# Editing a nanobody against a Hyphomicrobiales protein

The target is a protein from Hyphomicrobiales annotated as RNA signal recognition particle, possibly just one domain of it. The binder is a 116-residue nanobody. Every structure and binding outcome here comes from prediction rather than from a measurement.

Target sequence: MFISGWVVPVPTDKREEFKKWAEVSVAFFKENGAIDAVNGWGDYVPDGQLTSLPMAVKLQPGETVVFGWIVWPDKETNDRTMQAMMVDPRFGPEQNPMPADGKRIIFGGFSLLNRM

Starting nanobody: EVKLVESGGGLVQPGGSLRLSCAASGSDLSGYIEGWYRQTPGKQRDLVADIFSDGKINYGDSVKGRFTISRDNTKNTVYLQMNSLKPEDTAVYYCYGLDWLFNPYWGQGTQVTVSS

Structure prediction before any mutation:
């Protein structure tokens, strides 16, 4: 199994706009074979001393940390789904984009080590 | 806002070569995929080539072995080297990307004409 995950700062007053984006994108991911897809709205996110999620994304006043991930059967399914997104009409240039700064998202892909 | 600008299109004889460039401006275009589609009049866009963030490269069947995609991260530019060009390669070539916020972006297109 393969996990794609991100941490992104989102304006706190844009929570509902983010939720709209997440509903469309999660539906698309699951249609294309995602096992699970979630987004978490920051509730308790410590500021840290040496490092933290807020530091990593350069969180600004009025923003909330979002932590999201997708569980895929394999990386190949993730890759094909990203290609399919390019031509899906739900994601055209006039669609409802994620309300976030693309420069401050951090993203990674992970091999699954364990799952209950 | 990300802005994609294609260059290098033109008229070339069969068997000739062209090199297309796609530069992103405004901010670094970083994301899951960067690449090229092409479109002939009255037809849907076809995948020519793309590069994933992990370095995986895909080619359309009709261009394998003749076209080479590459990326220069220092210039935020994607290149398409097109060799052994055929009249069937005549099309508008569009640069595209899927950024880390899952936004697809398309360039304006550059005309490639392969004709005697």
């Amino acid at each position: 199994m393969f996990i794609s995950g991100w941490v992104v700062p989102v304006p706190t007053d844009k929570r509902e706009e983010f939720k709209k984006w997440a509903e469309v994108s999660v539906a698309f991911f699951k249609e294309n074979g995602a096992i699970d897809a979630v987004n978490g709205w920051g509730d308790y996110v410590p500021d840290g001393q040496l490092t933290s999620l807020p530091m990593a994304v350069k969180l600004q006043p009025g923003e909330t940390v979002v932590f999201g991930w997708i569980v895929w059967p394999d990386k190949e399914t993730n890759d094909r789904t990203m290609q399919a997104m390019m031509v899906d009409p739900r994601f055209g240039p006039e669609q409802n984009p994620m309300p976030a700064d693309g420069k401050r998202i951090i993203f990674g892909g992970f091999s699954l080590l364990n799952r209950m | 806002e990300v802005k994609l600008v294609e260059s290098g299109g033109g008229l070339v004889q069969p068997g000739g070569s062209l090199r297309l460039s796609c530069a992103a401006s405004g901010s670094d275009l970083s994301g899951y995929i960067e690449g090229w589609y092409r479109q002939t009049p009255g037809k849907q866009r076809d995948l020519v080539a793309d590069i994933f963030s992990d370095g995986k490269i895909n080619y359309g069947d009709s261009v394998k072995g003749r076209f080479t995609i590459s990326r220069d991260n220092t210039k935020n530019t994607v290149y398409l080297q097109m060799n052994s060009l055929k009249p069937e390669d005549t099309a508008v070539y569009y640069c595209y990307g899927l950024d880390w916020l899952f936004n697809p972006y398309w360039g304006q297109g550059t005309q490639v004409t392969v004709s005697s």

Residues are numbered sequentially along each chain, with no antibody numbering scheme. The starting design sits against a target helix carrying Asp79, Met82, Gln83, Met85 and Met86. In the binder's CDR1, Tyr32 and Ile33 lie against target Met82. In CDR2, Asp50 hydrogen-bonds to target Gln83, while Asp54 and Lys56 form salt bridges with target Lys75 and Asp79. CDR3 lays Leu98 across the helix's methionines, Trp100 against target Ile105 and Phe107, and Phe102 in a hydrophobic pocket that includes target Trp6, Trp21 and Phe29.

A script chooses the binder edits. Each variant is built from, and compared with, the best design so far, called the parent.

## Variant 1: positions 96 and 101

Two CDR3 residues shrink, tyrosine 96 to threonine and leucine 101 to alanine, and computed binding goes up. Thr96 still meets target Met86. Ala101 keeps target Met98 but gives up Ala100, Gly102 and Ile105, and binder Phe102 loses target Trp6. Lost contacts do not explain a gain, and neither edit can take sole credit. Both pass into the new parent.

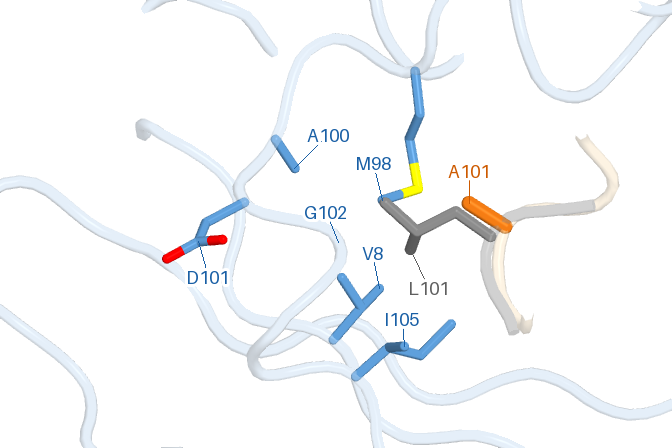
Leucine 101 to alanine near target Met98, Ala100, Gly102 and Ile105, with the old side chain gray, the new one orange and the target's residues blue. Each close-up shows one of several predicted models, with close polar atoms joined by dashes; some don't hold up in repeat predictions, and the text doesn't count them.

## Variant 2: position 33

Changing isoleucine 33 to leucine in CDR1 leaves computed binding about level. Leucine keeps target Met82 and Gln83 and also reaches Met86. Either branched hydrophobic side chain seems to suit this face of the helix. The parent stays.

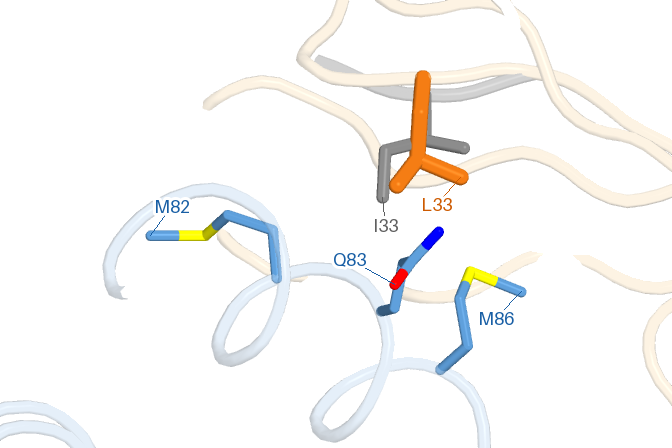
Isoleucine 33 to leucine beside target Met82, Gln83 and Met86.

## Variant 3: positions 27, 32, 50 and 104

With serine 27 to proline, tyrosine 32 to histidine, aspartate 50 to glutamate and proline 104 to arginine, computed binding goes down. Pro27 loses a faint contact with target Lys103, while His32 and Glu50 keep their predecessors' partners. In CDR3, Arg104 adds hydrogen bonds to the target backbone at Met85, Met86, Asp88 and Phe91, but framework Trp106 leaves target Met86. The new bonds may not repay the loss of proline's rigidity, though any edit could be responsible. None is kept.

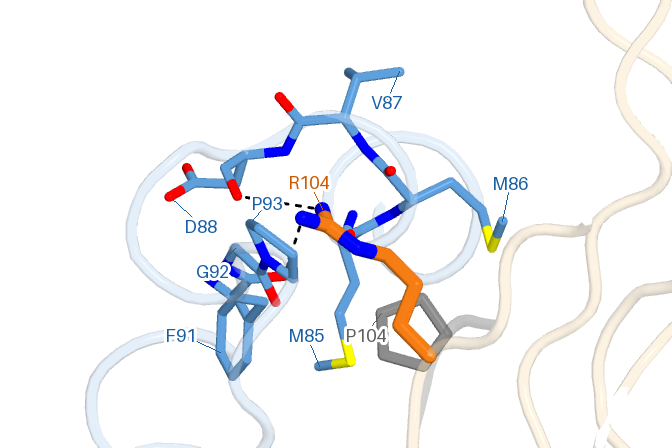
Proline 104 to arginine near target Met85, Met86, Asp88 and Phe91.

## Variant 4: positions 50, 54, 98 and 102

This variant takes aspartate 50 to histidine, aspartate 54 to tyrosine, leucine 98 to tyrosine and phenylalanine 102 to aspartate. Computed binding falls sharply, and the nanobody can no longer be placed reliably, so its contacts are unknown. The discarded edits remove the acids that paired with target Gln83 and Lys75 and add bulk over the methionines. They also put a charge where Phe102 met target Trp21 and Phe29, which is probably costly in such an oily pocket.

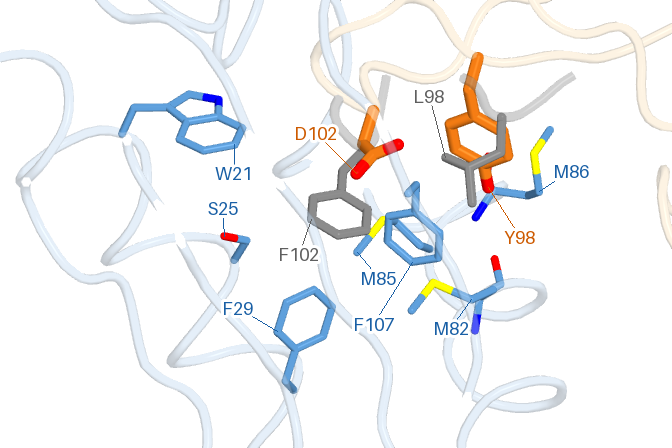
Phenylalanine 102 to aspartate and leucine 98 to tyrosine, laid onto the parent's pose near target Trp21, Phe29, Met82, Met85 and Met86.

## Variant 5: positions 26, 52, 100 and 105

Glycine 26 to glutamine, phenylalanine 52 to lysine, tryptophan 100 to tyrosine and tyrosine 105 to leucine together send computed binding far down. Gln26 drops a slight touch on target Lys103, and Lys52 keeps Asp79 but loses Gln83. Tyr100 trades target Phe107 for Gly102 and Lys103, while Leu105 finds Pro93. Binder Ile33 also comes off the helix, and Phe102 loses target Phe29. This widespread loosening may explain the drop, and the parent stands.

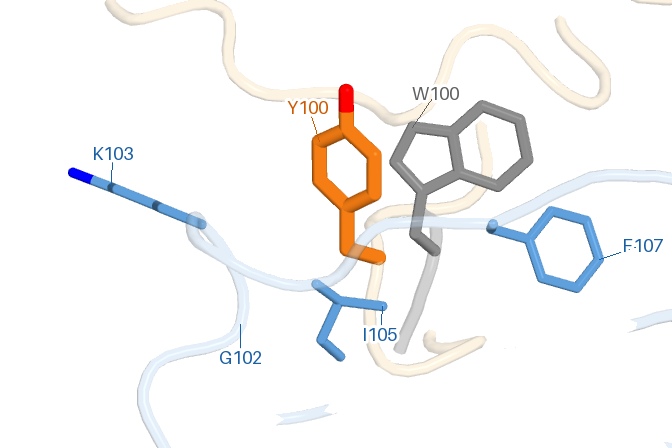
Tryptophan 100 to tyrosine near target Gly102, Lys103, Ile105 and Phe107.

## Variant 6: positions 32, 98, 102 and 103

The edits are tyrosine 32 to phenylalanine, leucine 98 to methionine, phenylalanine 102 to valine and asparagine 103 to methionine, and computed binding drops steeply. Met98 keeps the helix's methionines, but Phe32 exchanges target Phe107 for Asp79, and Met103 leaves Pro93 for Trp21 and Phe91. Val102 retains only target Trp21, suggesting that it is too small to fill the pocket. The pose shifts, bringing framework Arg45 and Tyr94 onto the target. The set is dropped.

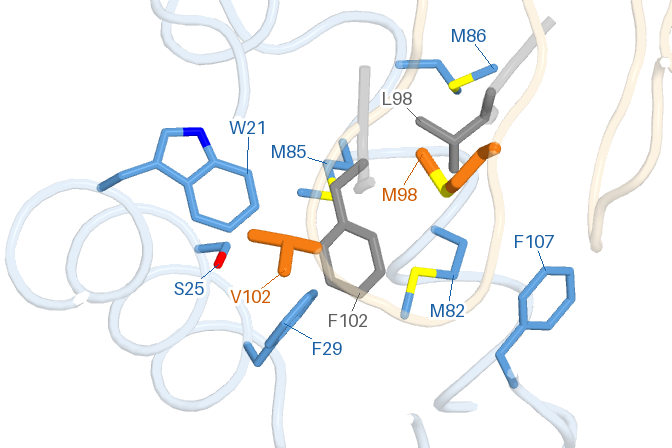
Phenylalanine 102 to valine and leucine 98 to methionine near target Trp21, Phe29, Met82, Met85 and Met86.

## Variant 7: position 98

Leucine 98 to phenylalanine, in CDR3, makes little difference to computed binding. The ring covers the same target Met82, Met85 and Met86. Binder Ile33 gains target Met86 and Trp100 gains Lys103, but Phe102 loses Phe29 and Met85. These shifts may cancel out. Leucine remains.

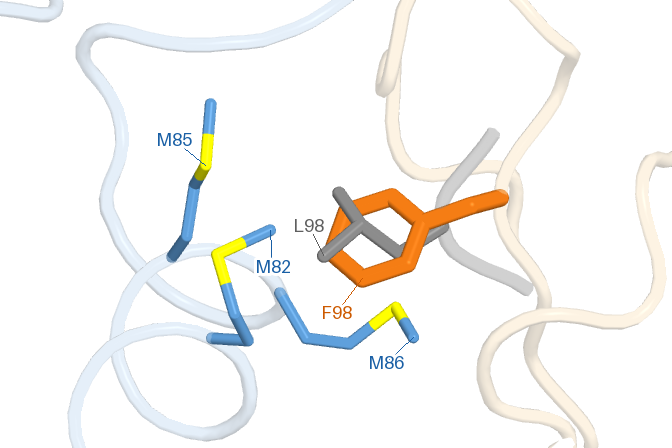
Leucine 98 to phenylalanine against target Met82, Met85 and Met86.

## Variant 8: position 52

Computed binding holds steady when CDR2 takes phenylalanine 52 to histidine. The smaller, more polar ring keeps target Asp79 and lets go of Gln83, so that contact appears dispensable here. The parent is unchanged.

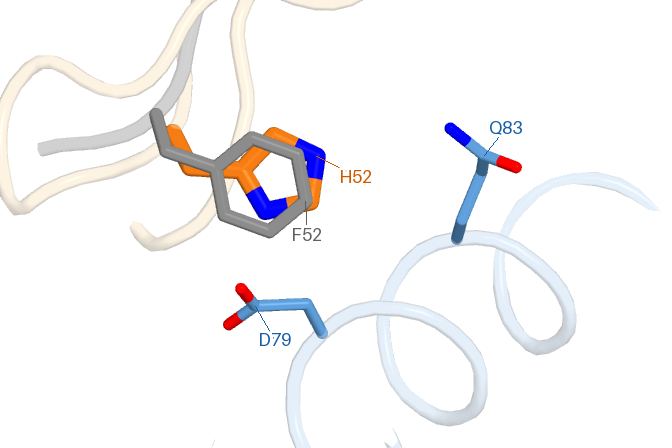
Phenylalanine 52 to histidine beside target Asp79 and Gln83.

## Variant 9: position 103

A single CDR3 edit, asparagine 103 to threonine, raises computed binding. Asparagine touched only target Pro93, whereas threonine lies against Gly92 as well, and binder Tyr105 now joins in at Pro93. The compact, branched side chain seems to fit this target loop more closely. This becomes the parent.

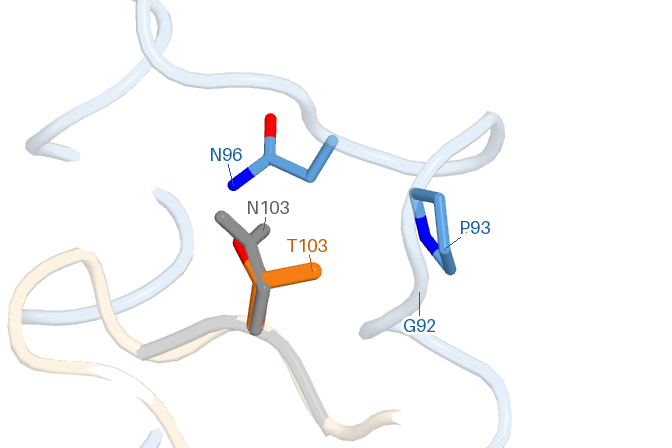
Asparagine 103 to threonine at target Gly92 and Pro93.

## Variant 10: position 100

After tryptophan 100 to phenylalanine in CDR3, computed binding is about the same. The smaller ring keeps target Phe107 but loses Ile105, while binder Phe102 gains Phe107. This hydrophobic strand surface apparently accepts either ring. Tryptophan stays in the parent.

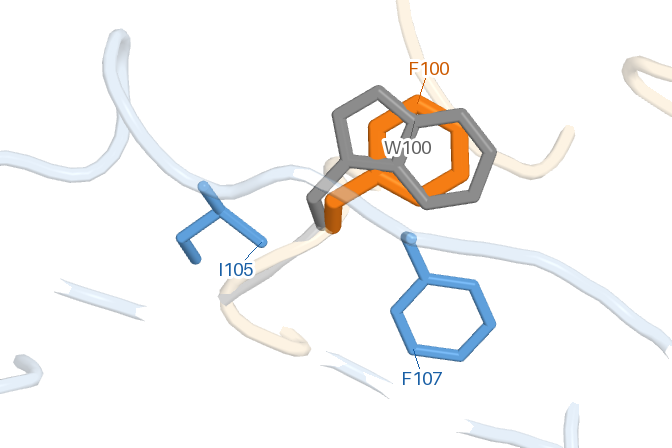
Tryptophan 100 to phenylalanine near target Ile105 and Phe107.

## Variant 11: position 103

Threonine 103 to valine lowers computed binding. Valine has nearly the same shape, with a methyl in place of the hydroxyl, yet like asparagine it touches target Pro93 without Gly92. Threonine's hydroxyl may help position the loop, although it shows no hydrogen bond to the target. Threonine is retained.

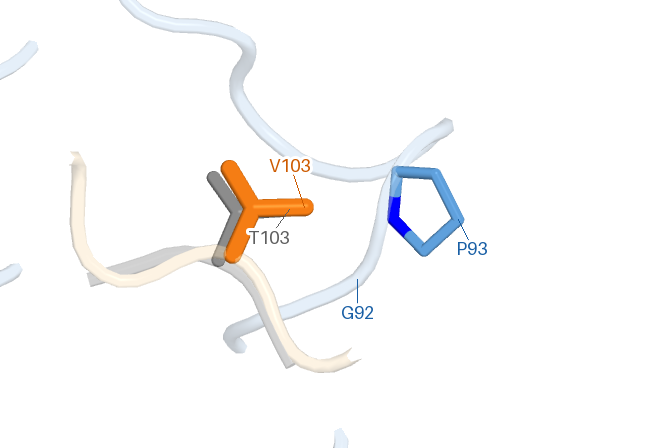
Threonine 103 to valine at target Gly92 and Pro93.

## Variant 12: positions 32, 33, 58 and 100

Tyrosine 32 to isoleucine, isoleucine 33 to leucine, asparagine 58 to threonine and tryptophan 100 to phenylalanine arrive together, and computed binding goes up. Ile32 keeps target Met82 and Phe107, Leu33 adds Met86, and Phe100 holds both Ile105 and Phe107. In CDR2, Thr58 hydrogen-bonds to target Gln83, which asparagine only grazed. Binder Phe102 extends to target Trp6 and Phe107.

The edits at 33 and 100 were each neutral in earlier parents, so the gain may come from the other two or from the combination. All four carry forward.

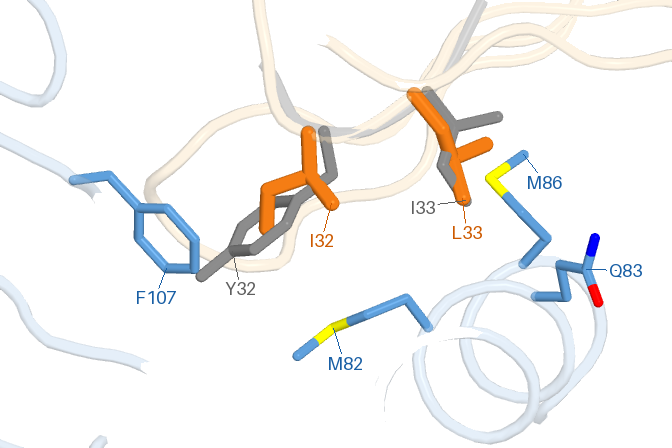
Isoleucine 33 to leucine and tyrosine 32 to isoleucine near target Met82, Gln83, Met86 and Phe107.

## Variant 13: positions 56 and 102

Pairing lysine 56 to arginine with phenylalanine 102 to glutamine brings computed binding down. Arg56 keeps the salt bridge to target Asp79 and remains near the like-charged Lys75, while binder Phe52 swaps target Gln83 for Met82. Gln102 hydrogen-bonds to target Ser25 but loses Trp6, Met82 and Phe107. A polar bond is probably poor compensation for a buried ring, though the edits are not separated. Neither is kept.

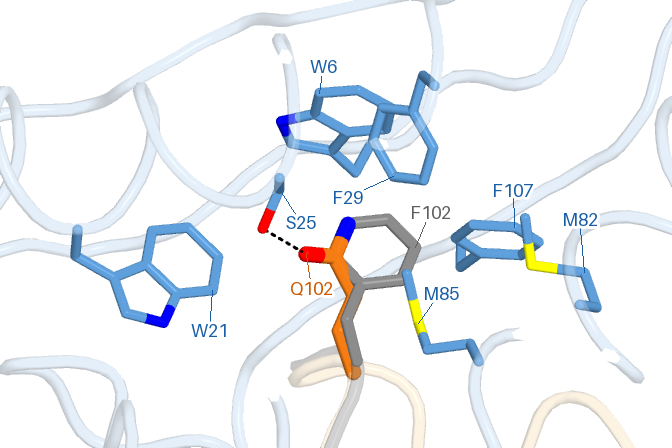
Phenylalanine 102 to glutamine among target Trp6, Trp21, Ser25, Phe29, Met82 and Phe107.

## Variant 14: positions 32, 58, 100 and 105

Computed binding declines with isoleucine 32 to methionine, threonine 58 to leucine, phenylalanine 100 to tryptophan and tyrosine 105 to methionine. Met32 and Trp100 keep the same partners. Leu58, however, cannot hydrogen-bond to target Gln83, and Met105 leaves Pro93 and only brushes Met86. Binder Phe102 also loses target Trp6, and Pro104 loses Gly92. Any of these losses could contribute, and the parent stays.

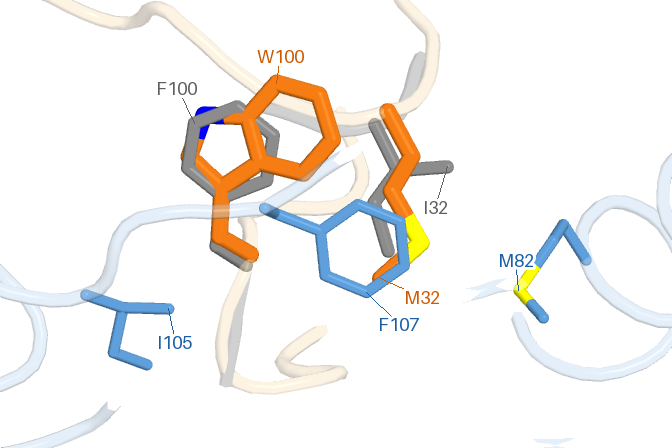
Phenylalanine 100 to tryptophan and isoleucine 32 to methionine near target Met82, Ile105 and Phe107.

## Variant 15: positions 58 and 96

Threonine 58 to histidine and threonine 96 to tyrosine cut computed binding heavily. His58 gives up the hydrogen bond to target Gln83 and lies against Asp79, whose salt bridge with binder Lys56 disappears. Tyr96 meets target Met86 just as threonine did. Disruption of CDR2's polar contacts is a plausible cause, but the return of the bulky tyrosine may matter too. Both threonines remain.

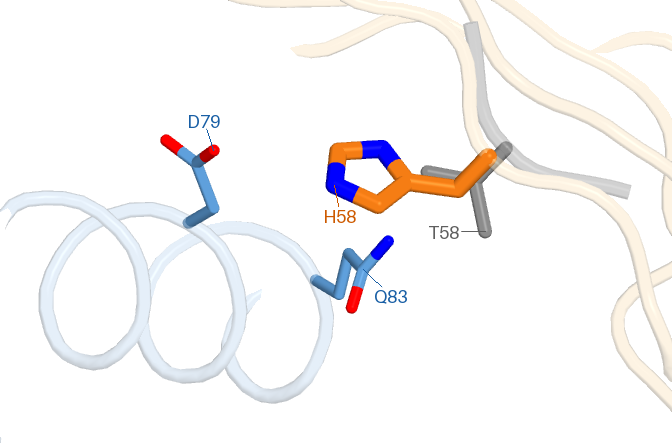
Threonine 58 to histidine near target Asp79 and Gln83.

## Variant 16: position 98

Leucine 98 to phenylalanine is tried in the current parent, and computed binding goes down. The ring again covers the helix's methionines, and binder Ser30 gains target Phe107, but Phe102 loses Trp6, Trp21 and Phe29. The extra bulk seems to unseat Phe102 more seriously than in variant 7, so an edit tolerated in one parent can cost in another. Leucine stays.

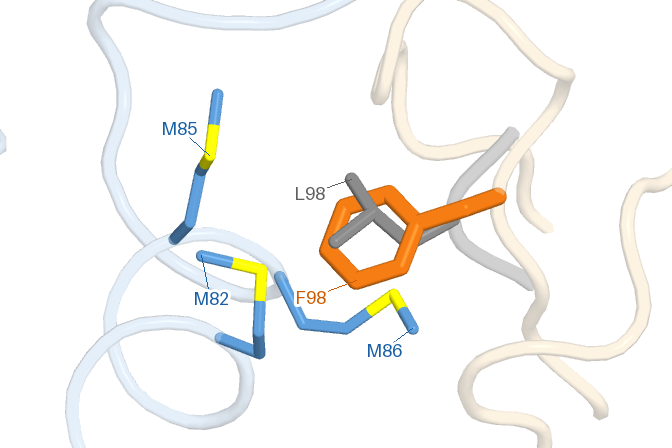
Leucine 98 to phenylalanine over target Met82, Met85 and Met86.

## Variant 17: positions 26, 27, 96 and 98

Combining glycine 26 to alanine, serine 27 to aspartate, threonine 96 to valine and leucine 98 to tyrosine produces a large fall in computed binding. The CDR1 edits alter only marginal contact with target Lys103, and Val96 keeps Met86. Tyr98 hydrogen-bonds to the target backbone at Met82 and Met86, but binder Trp106 loses its own bond to Met86, and Phe102 loses Trp6 and Phe29. A ring at 98 may again be disturbing the pocket. The set is discarded.

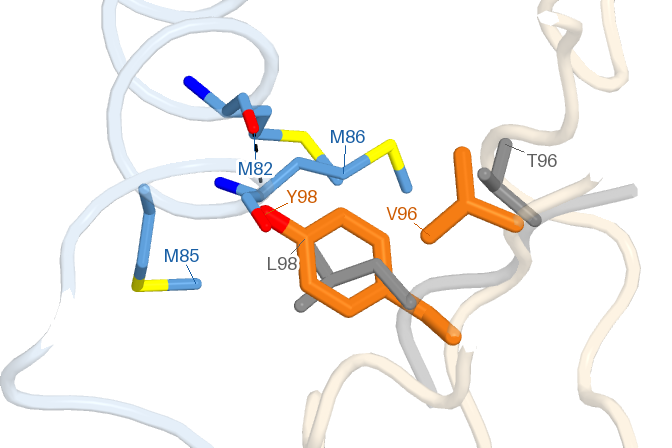
Leucine 98 to tyrosine and threonine 96 to valine beside target Met82, Met85 and Met86.

## Variant 18: positions 101 and 105

Alanine 101 to lysine and tyrosine 105 to phenylalanine, both in CDR3, leave computed binding essentially unchanged. Lys101 hydrogen-bonds to the target backbone at Met98 and Ala100 and reaches Gly102 and Ile105. Phe105 keeps target Pro93 without a hydroxyl. The added bonds may merely offset the cost of pinning down a flexible, charged side chain. The parent is retained.

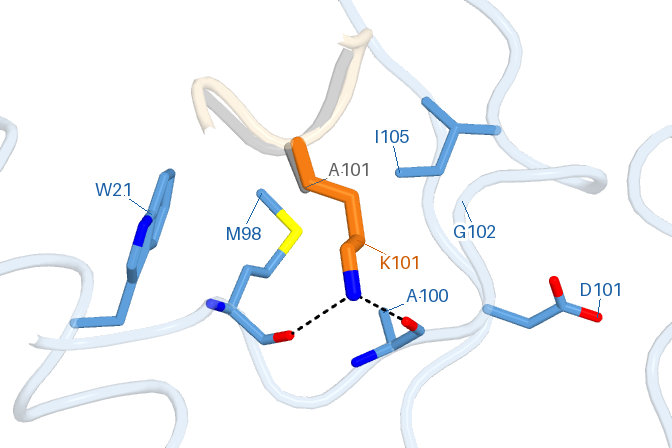
Alanine 101 to lysine near target Met98, Ala100, Gly102 and Ile105.

## Variant 19: positions 102 and 103

With phenylalanine 102 to serine and threonine 103 to tryptophan, computed binding goes down a long way. Ser102 leaves the pocket and only skims target Gln95 and Pro97, while Trp103 moves in against Trp21, Ser25, Phe29, Met85 and Phe91. Binder Phe100 gains target Trp6, and Ala101 forms a backbone hydrogen bond with Met98. However, the contacts with target Gly92 and Pro93 vanish, as does binder Trp106's bond to Met86. Filling the pocket from the neighboring position appears to pull CDR3 out of register. Neither edit is kept.

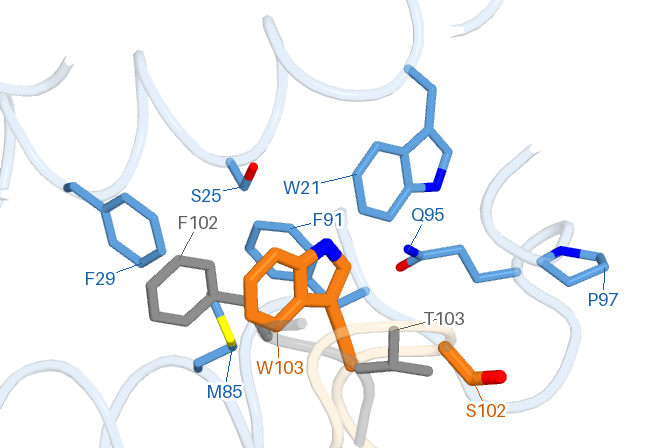
Phenylalanine 102 to serine and threonine 103 to tryptophan, with the old binder laid onto the new pose near target Trp21, Phe29, Met85, Gln95 and Pro97.

## The resulting design

The best design is variant 12, which differs from the start at Ile32, Leu33, Thr58, Thr96, Phe100, Ala101 and Thr103. Its computed binding is far above the starting design's, and its interface is predicted with confidence.

Final nanobody: EVKLVESGGGLVQPGGSLRLSCAASGSDLSGILEGWYRQTPGKQRDLVADIFSDGKITYGDSVKGRFTISRDNTKNTVYLQMNSLKPEDTAVYYCTGLDFAFTPYWGQGTQVTVSS

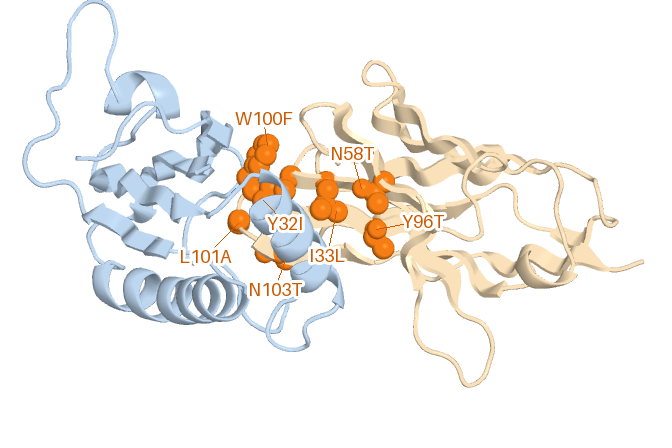
The whole final complex, with the target pale blue, the binder pale orange and side chains that differ from the start as orange spheres.

## What this target wants from a binder

The predictions favor a hydrophobic core built around binder Phe102, seated among target Trp6, Trp21, Phe29, Met82, Met85 and Phe107. Every variant that puts a smaller or polar residue there fares worse, although each carries other edits too. Beside it, leucine at 98 covers the helix's methionines, where a ring is neutral at best. Aliphatic side chains at 32 and 33 and phenylalanine or tryptophan at 100 complete the core.

At the edges, the clearest predicted preference is threonine at 103, which beats both asparagine and valine against target Gly92 and Pro93. With less direct evidence, the predictions also favor threonine at 96, a ring at 105, and a polar CDR2 in which Asp50 and Thr58 bond to target Gln83 while Asp54 and Lys56 pair with Lys75 and Asp79. Positions 52 and 101 allow some variation.

The predictions argue against emptying the pocket, crowding it from position 98, or breaking CDR2's polar contacts. New hydrogen bonds bring no computed gain in the variants where the surrounding hydrophobic fit loosens.